Stepwise mutation of a minibinder against an aminoglycoside phosphotransferase domain-containing protein

The target is an aminoglycoside phosphotransferase domain-containing protein from Exiguobacterium.

Target sequence: MTREEWIQSFDLDVAEIFSVTDSYSSEVDRLVLRDGRTVFLKRPYTADKWYREHGWLTYLASRVAVPKILMAARPTEQTTGAFVLEALAGSTIEKVTPELVSQIGRLHATLHTCTREAYGDFEENGFTAFTSQDWRVFRNAKMTSFEPAIQQVLPPALYQAAFTELKRRERELPEPSRPVAVHLDFRLGNLLADGGNLTGLIDFETSRFGATEIDFTKLDRDVFQGGSALLGAYQNGYGQIRTPEPIEVYLPYYRLFEALTGIGWCVQRGLAQHQQFFDNNHARLLIELERTSIFEER

Starting binder sequence: MSKEILEILKEALYIVDKIIEKIINILFEIYKEAKTKDKKERKKLKKEFKILVRIIVFLYSIANKIYKEIKKIEK

Structure prediction before any mutation:
Amino acid sequence: MTREEWIQSFDLDVAEIFSVTDSYSSEVDRLVLRDGRTVFLKRPYTADKWYREHGWLTYLASRVAVPKILMAARPTEQTTGAFVLEALAGSTIEKVTPELVSQIGRLHATLHTCTREAYGDFEENGFTAFTSQDWRVFRNAKMTSFEPAIQQVLPPALYQAAFTELKRRERELPEPSRPVAVHLDFRLGNLLADGGNLTGLIDFETSRFGATEIDFTKLDRDVFQGGSALLGAYQNGYGQIRTPEPIEVYLPYYRLFEALTGIGWCVQRGLAQHQQFFDNNHARLLIELERTSIFEER
Amino acid sequence: MSKEILEILKEALYIVDKIIEKIINILFEIYKEAKTKDKKERKKLKKEFKILVRIIVFLYSIANKIYKEIKKIEK
């Protein structure tokens, strides 16, 4: 169904339509209704994306500040479904203060208090546990899916060094946490703020019940590399709700992991269309390689 | 005028990308060489590697700025 057919089907009285760019899993449109309200029409590209986000938004509605589902149409044989979301106040965060970062930490900890007995996800029939309950299997499957693409663009010696170092850093990771709600794309672009106050968290198309370790990687890029004061503010806010995580223990592994998976992602999608993201991740990889054991005595 | 500027920007991007390629090849040789060297030589090679990484990071920032200008004109 087209955007216009969905608007008619939901009986929405729309005054203006603005397409939201930079969505890779859904078509997203901001709708200004004639009564002045703003809502979002979200049309996932696949049925599994619909079930995941719908399940997460429904589950989190009473637990974390997330958009309310106003209307929903389930996937059929002919459509991948759609839903209409409330618009949270404010806009995505581009600049941070220690005060806002503390609020981000508190919200993230609140999300991590949402526990389950098994690693898993929301599917058509509700929660479904992963076949393996070893979190390392889930984490490593993501890397394995990118390895051929990464190998295409790295010189063999650098490829070998990167993956040898990745395995070395993996051995320094503590045991994975019990299954908790993890966003897997927890970054400033998925957080909304109004007047310096956090209003909520969006975009649950990648969320899982998983281990906390993986959920800090985007904040390292967006916030923690801005200085120790910001990491301290985050940990202080996080600590109001849940025992602070040893983020500094996770980050050496995940900096290298993120650089490699980012390179692989760009190659799979086409380098020319994603050149800036590729360049950024390639630079991150090179920085991490200068820290390898071959240059440092072990 | 826009077409002429666009051609100049595309040529500049090509040159920057070629310089980056050459430096990456040098990094590969330094990394390979470091595997067979003693502690003193590895420390020297690490310094060289670090300098070239900083140059690549700078060149990537330049390439990204050129790319963004190209996209503005092509709109």

All structures and outcomes here come from computational prediction, not from experiment.

Round 1 mutates the binder from F to M at position 28 and N to K at position 64, likely giving a far better binder than the starting design. On the binder's first helix, F28 lies against target P155 and A157, whereas M28 reaches A157 and L158. On the second helix, K64 meets target Q276 as the asparagine did. Flexible methionine may fit the nonpolar patch better than a rigid ring, although the two effects are not separated. This variant becomes the incumbent.

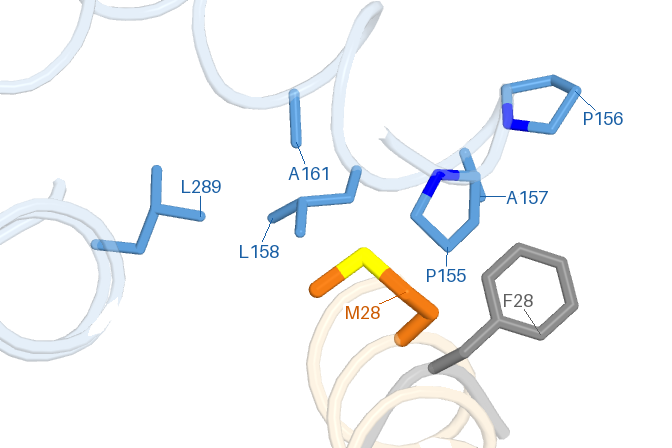
F to M at binder position 28 near target P155, A157 and L158, with the old side chain gray, the new one orange and target residues blue. These views use one predicted model apiece and draw its polar contacts as dashes; the discussion ignores those that don't recur across predictions.

In round 2, L to F at position 45 with F to K at position 49 is expected to weaken binding greatly. In the incumbent, binder L45 only grazes target F295, while binder F49 rests against target L289, E290 and F295. The variant cannot be placed reliably on the target, plausibly because a charged side chain replaces a ring in a largely nonpolar site.

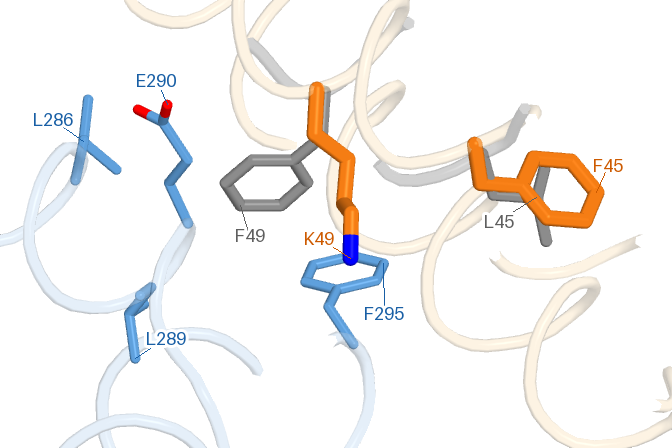
L to F at binder position 45 and F to K at 49, overlaid on the earlier pose near target L289, E290 and F295.

Round 3 substitutes I to V at position 24 and Y to N at position 67, which enhances predicted affinity. Binder I24 presses on target H282, while the shorter V24 lightly brushes P155, L158, H282 and L286. Binder Y67 hydrogen bonds to the backbone of target A272, whereas N67 has no lasting partner. These lighter contacts do not explain the gain. Both mutations are carried forward.

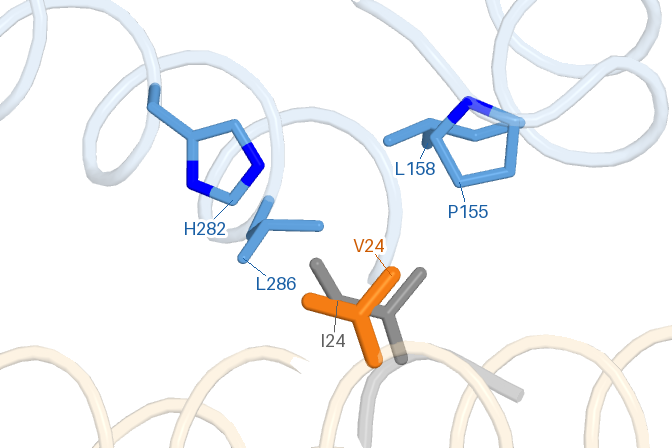
I to V at binder position 24, with target P155, L158, H282 and L286.

Round 4, K to L at position 50 with Y to N at position 60, likely yields a far poorer binder than the incumbent. Binder K50 lies against target E290, and binder Y60 covers target D279, H282 and A283 while hydrogen bonding to H282. No dependable complex emerges for the variant. Removing the positive charge beside E290, the broad ring, or both could be responsible.

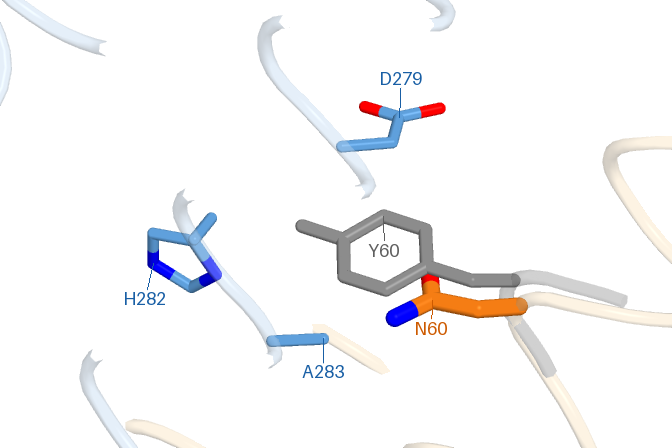
Y to N at binder position 60, overlaid on the earlier pose near target D279, H282 and A283.

In round 5, L to E at position 27 and K to F at position 50 are predicted to weaken binding sharply. The incumbent sets binder L27 against target L286 and binder K50 against target E290, but the variant's placement is uncertain. A carboxylate is probably a poor partner for leucine, and phenylalanine offers no charge to complement glutamate.

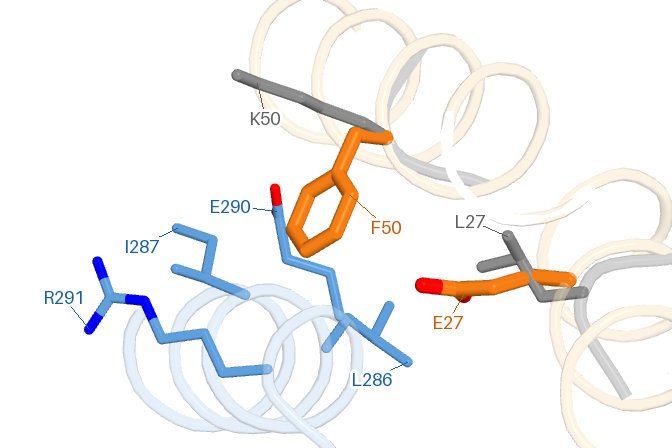
L to E at binder position 27 and K to F at 50, overlaid on the earlier pose near target L286 and E290.

The round 6 substitutions, A to Q at position 34 and R to M at position 42, greatly reduce modelled affinity. Binder Q34 keeps the alanine's contact with target F295 and adds a hydrogen bond to the I294 backbone. Binder R42 skims target I294, F295, E297 and R298, while M42 skims only F295. Elsewhere, binder V57 gains target I287 and binder Y31 loses target T292. Crowding at position 34 or the loss of charge near the target's acidic tail may outweigh the new bond.

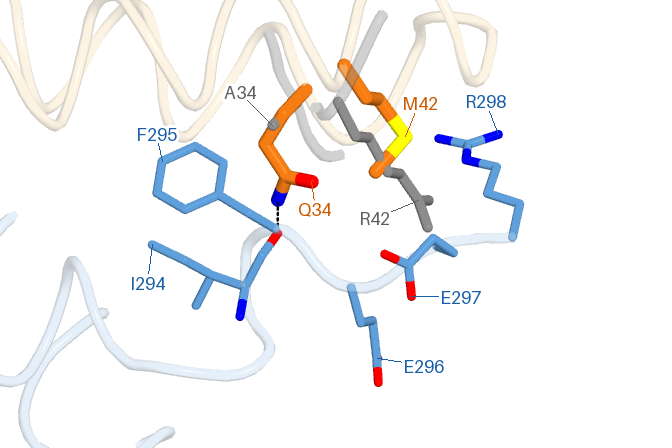
A to Q at binder position 34 and R to M at 42, with target I294 through R298.

Round 7 makes Y to W at position 60 and K to E at position 64, likely producing a poorer binder. Binder W60 covers the same target residues as tyrosine, but its hydrogen bond goes to D279 instead of H282. Binder E64 still meets target Q276, while binder Y31 gains target L289 and binder V53 loses target I287. With packing largely preserved, the cost may lie in the shifted bond or in added negative charge facing a target helix that bears D279.

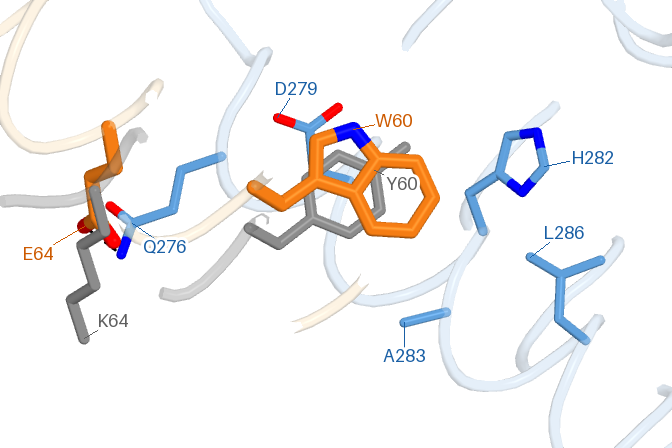
Y to W at binder position 60 and K to E at 64, with target Q276, D279, H282 and A283.

In round 8, L to I at position 27 with Y to A at position 60 is expected to weaken binding substantially. Binder I27 still touches target L286, but binder A60 retains only target D279, giving up H282 and A283. Binder V24 settles against target H282, binder Y31 loses target T292, and binder D17 meets target Q275 and approaches D279. Lost ring packing and repulsion between the aspartates are plausible causes.

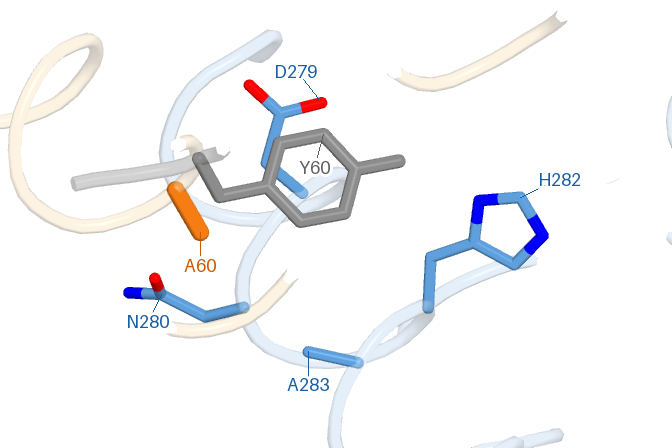
Y to A at binder position 60, with target D279, N280, H282 and A283.

Round 9 substitutes M to F at position 28 and K to R at position 39, strongly reducing predicted affinity. Binder F28 returns to target P155 and A157 and gives up L158. Binder K39 contacts target R298 and hydrogen bonds to its backbone, whereas R39 lies against E297. Together with round 1, this suggests that methionine's reach to L158 matters, though neither round changes position 28 alone.

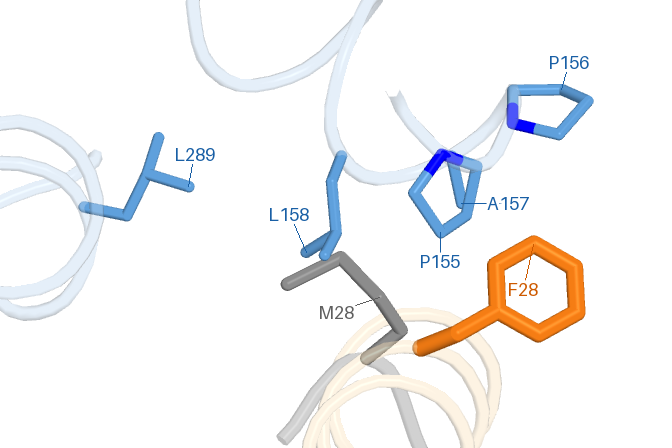
M to F at binder position 28, with target P155, A157 and L158.

Round 10, L to Y at position 27 with V to F at position 53, likely gives a much poorer binder. In the incumbent, binder L27 and V53 converge on target L286, with V53 also reaching I287. The variant has no trustworthy binding arrangement. Aromatic rings may be too bulky where compact aliphatic side chains let the helices approach the target closely.

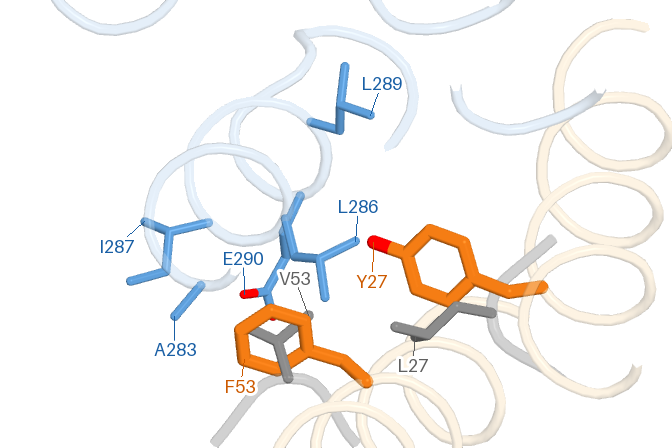
L to Y at binder position 27 and V to F at 53, with target A283, L286 and I287.

In round 11, V to I at position 24 and Y to R at position 31 are predicted to weaken binding greatly. Binder I24 contacts target L158 and H282 more firmly than valine. Binder Y31 lies against target A161, T292 and I294, while R31 touches A161 and F295 and hydrogen bonds to T292 and the L289 backbone. Binder R42 also gains a bond to the backbone of target E296. The added hydrogen bonds may not repay the cost of putting a charge among mostly nonpolar neighbors.

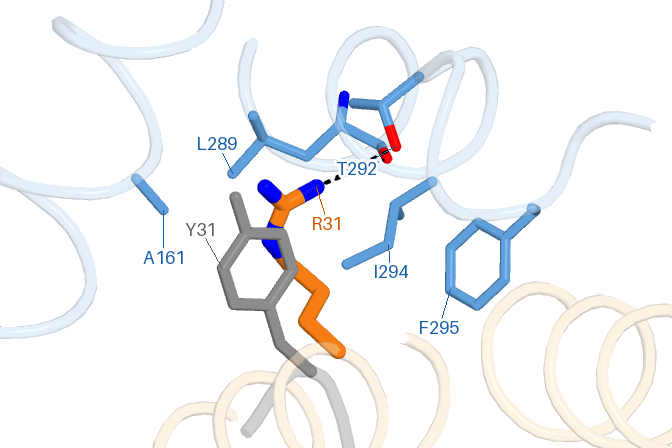
Y to R at binder position 31, with target A161, L289, T292, I294 and F295.

The round 12 substitutions, V to M at position 24 and F to L at position 49, sharply reduce computed affinity. Binder M24 makes fuller contact with target H282 and L286. Binder L49, however, keeps target F295 while losing L289 and E290, and binder K46 loses its salt bridge to target E296. Leucine preserves hydrophobicity but appears too small to span the site as the ring does.

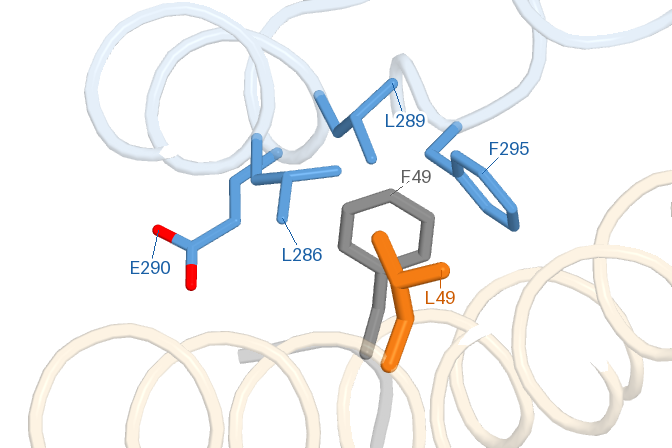
F to L at binder position 49, with target L286, L289, E290 and F295.

Round 13 makes L to W at position 45 and F to I at position 49, likely a far poorer binder than the incumbent. Binder L45 sits at the edge of target F295, and binder F49 bridges target L289, E290 and F295. The variant finds no well-defined position, suggesting that a ring one helical turn away does not stand in for the one at 49.

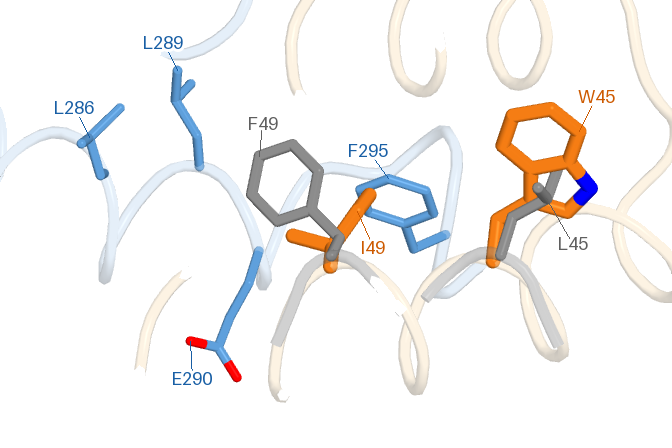
L to W at binder position 45 and F to I at 49, overlaid on the earlier pose near target L289, E290 and F295.

In round 14, Y to H at position 31 with V to E at position 53 is expected to weaken binding severely. The incumbent holds binder Y31 against target A161, T292 and I294, and binder V53 against target L286 and I287. The variant's contacts cannot be assigned with confidence. Glutamate would face nonpolar residues near acidic target E290, and histidine offers less packing surface, so either could contribute.

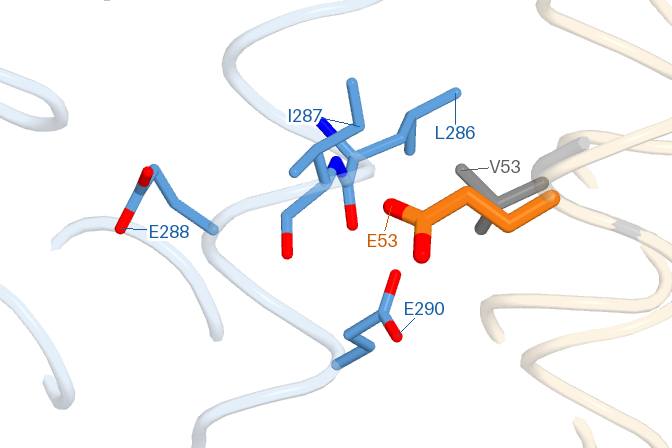
V to E at binder position 53, overlaid on the earlier pose near target L286, I287 and E290.

Round 15 substitutes Y to N at position 60 and N to R at position 67, enhancing predicted affinity. Binder N60 gives up target H282 and A283 but stays against D279 and hydrogen bonds to its backbone. Where binder N67 had no stable partner, R67 lies along target Q275 and forms a salt bridge with D279. Binder Y31 gains target L289, binder K46 gains target E290, and binder V53 loses target I287. N60 also appears in round 4, so its outcome seems to depend on context: here binder K50 is intact and R67 complements the aspartate. This variant becomes the incumbent.

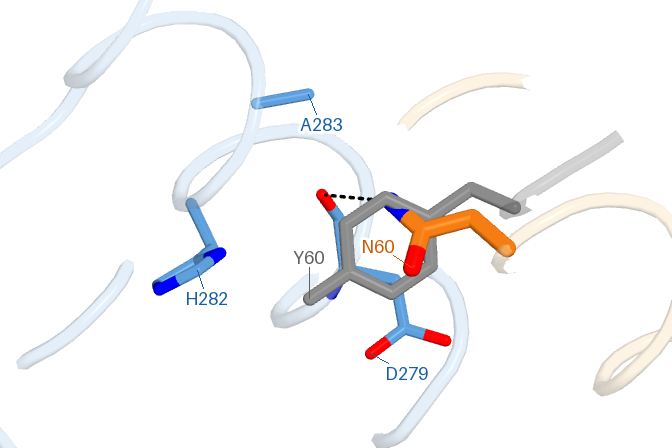
Y to N at binder position 60, with target D279, H282 and A283.

Round 16, V to A at position 24 with F to M at position 49, likely yields a far poorer binder than this incumbent. Binder V24 only brushes target P155, L158 and H282, whereas binder F49 sits firmly on target L289, E290 and F295. The variant gives no reliable complex. Methionine may lack the flat surface this site seems to prefer, although alanine could also leave a gap.

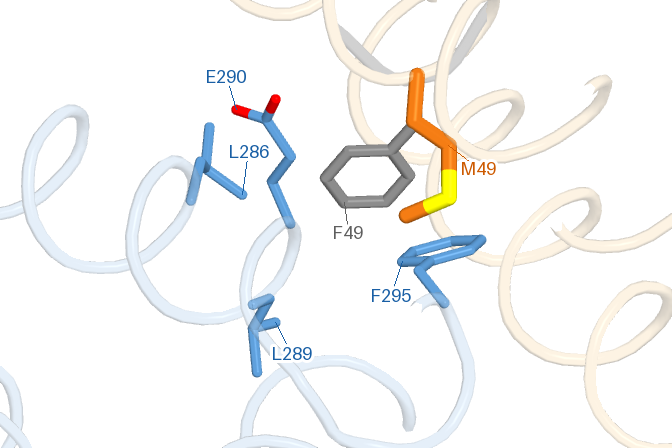
F to M at binder position 49, overlaid on the earlier pose near target L289, E290 and F295.

In round 17, K to F at position 35 and F to V at position 49 are predicted to weaken binding greatly. Binder K35 rests on target I294 in the incumbent, and binder F49 on target L289, E290 and F295. The variant's binding geometry is unresolved. Valine is probably too short to fill the site, while the effect at position 35 cannot be separated.

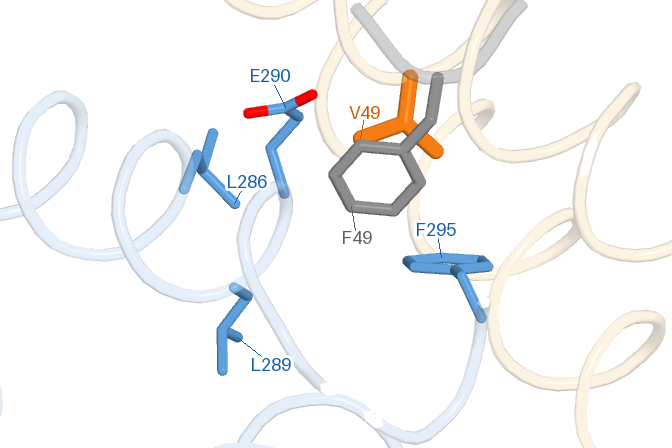
F to V at binder position 49, with target L286, L289, E290 and F295.

The best design overall comes from round 15. It has a confidently modelled interface and is predicted to bind far better than the starting design, from which it differs by carrying V24, M28, N60, K64 and R67.

Final binder sequence: MSKEILEILKEALYIVDKIIEKIVNILMEIYKEAKTKDKKERKKLKKEFKILVRIIVFLNSIAKKIRKEIKKIEK

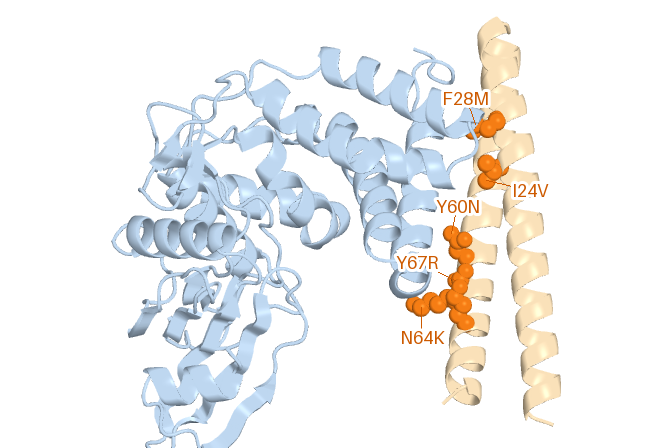
The whole final complex, with the target pale blue, the binder pale orange and side chains that differ from the start as orange spheres.

The predictions favor a binder with a closely fitted nonpolar center. Aliphatic binder L27, V53 and I56 surround target L286, the ring of binder F49 spans target L289, E290 and F295, and binder Y31 reaches from target A161 to I294 and F295. Flexible binder M28 suits target A157 and L158, and small binder A34 sits against target F295. At the edges, the predictions favor polar and basic side chains: binder N60 and R67 together at target D279, binder K64 at target Q276, binder K46 and K50 at target E290, and binder R42 at the backbone of target I294.

The predictions disfavor every variant that replaces binder F49, even with another hydrophobic residue. They also disfavor variants with charge at binder positions 27, 31 or 53, rings at 27 and 53, or no positive charge at 42 or 50. Added hydrogen bonds do not by themselves ensure a predicted gain. Because all mutations come in pairs, these preferences for individual positions remain inferences.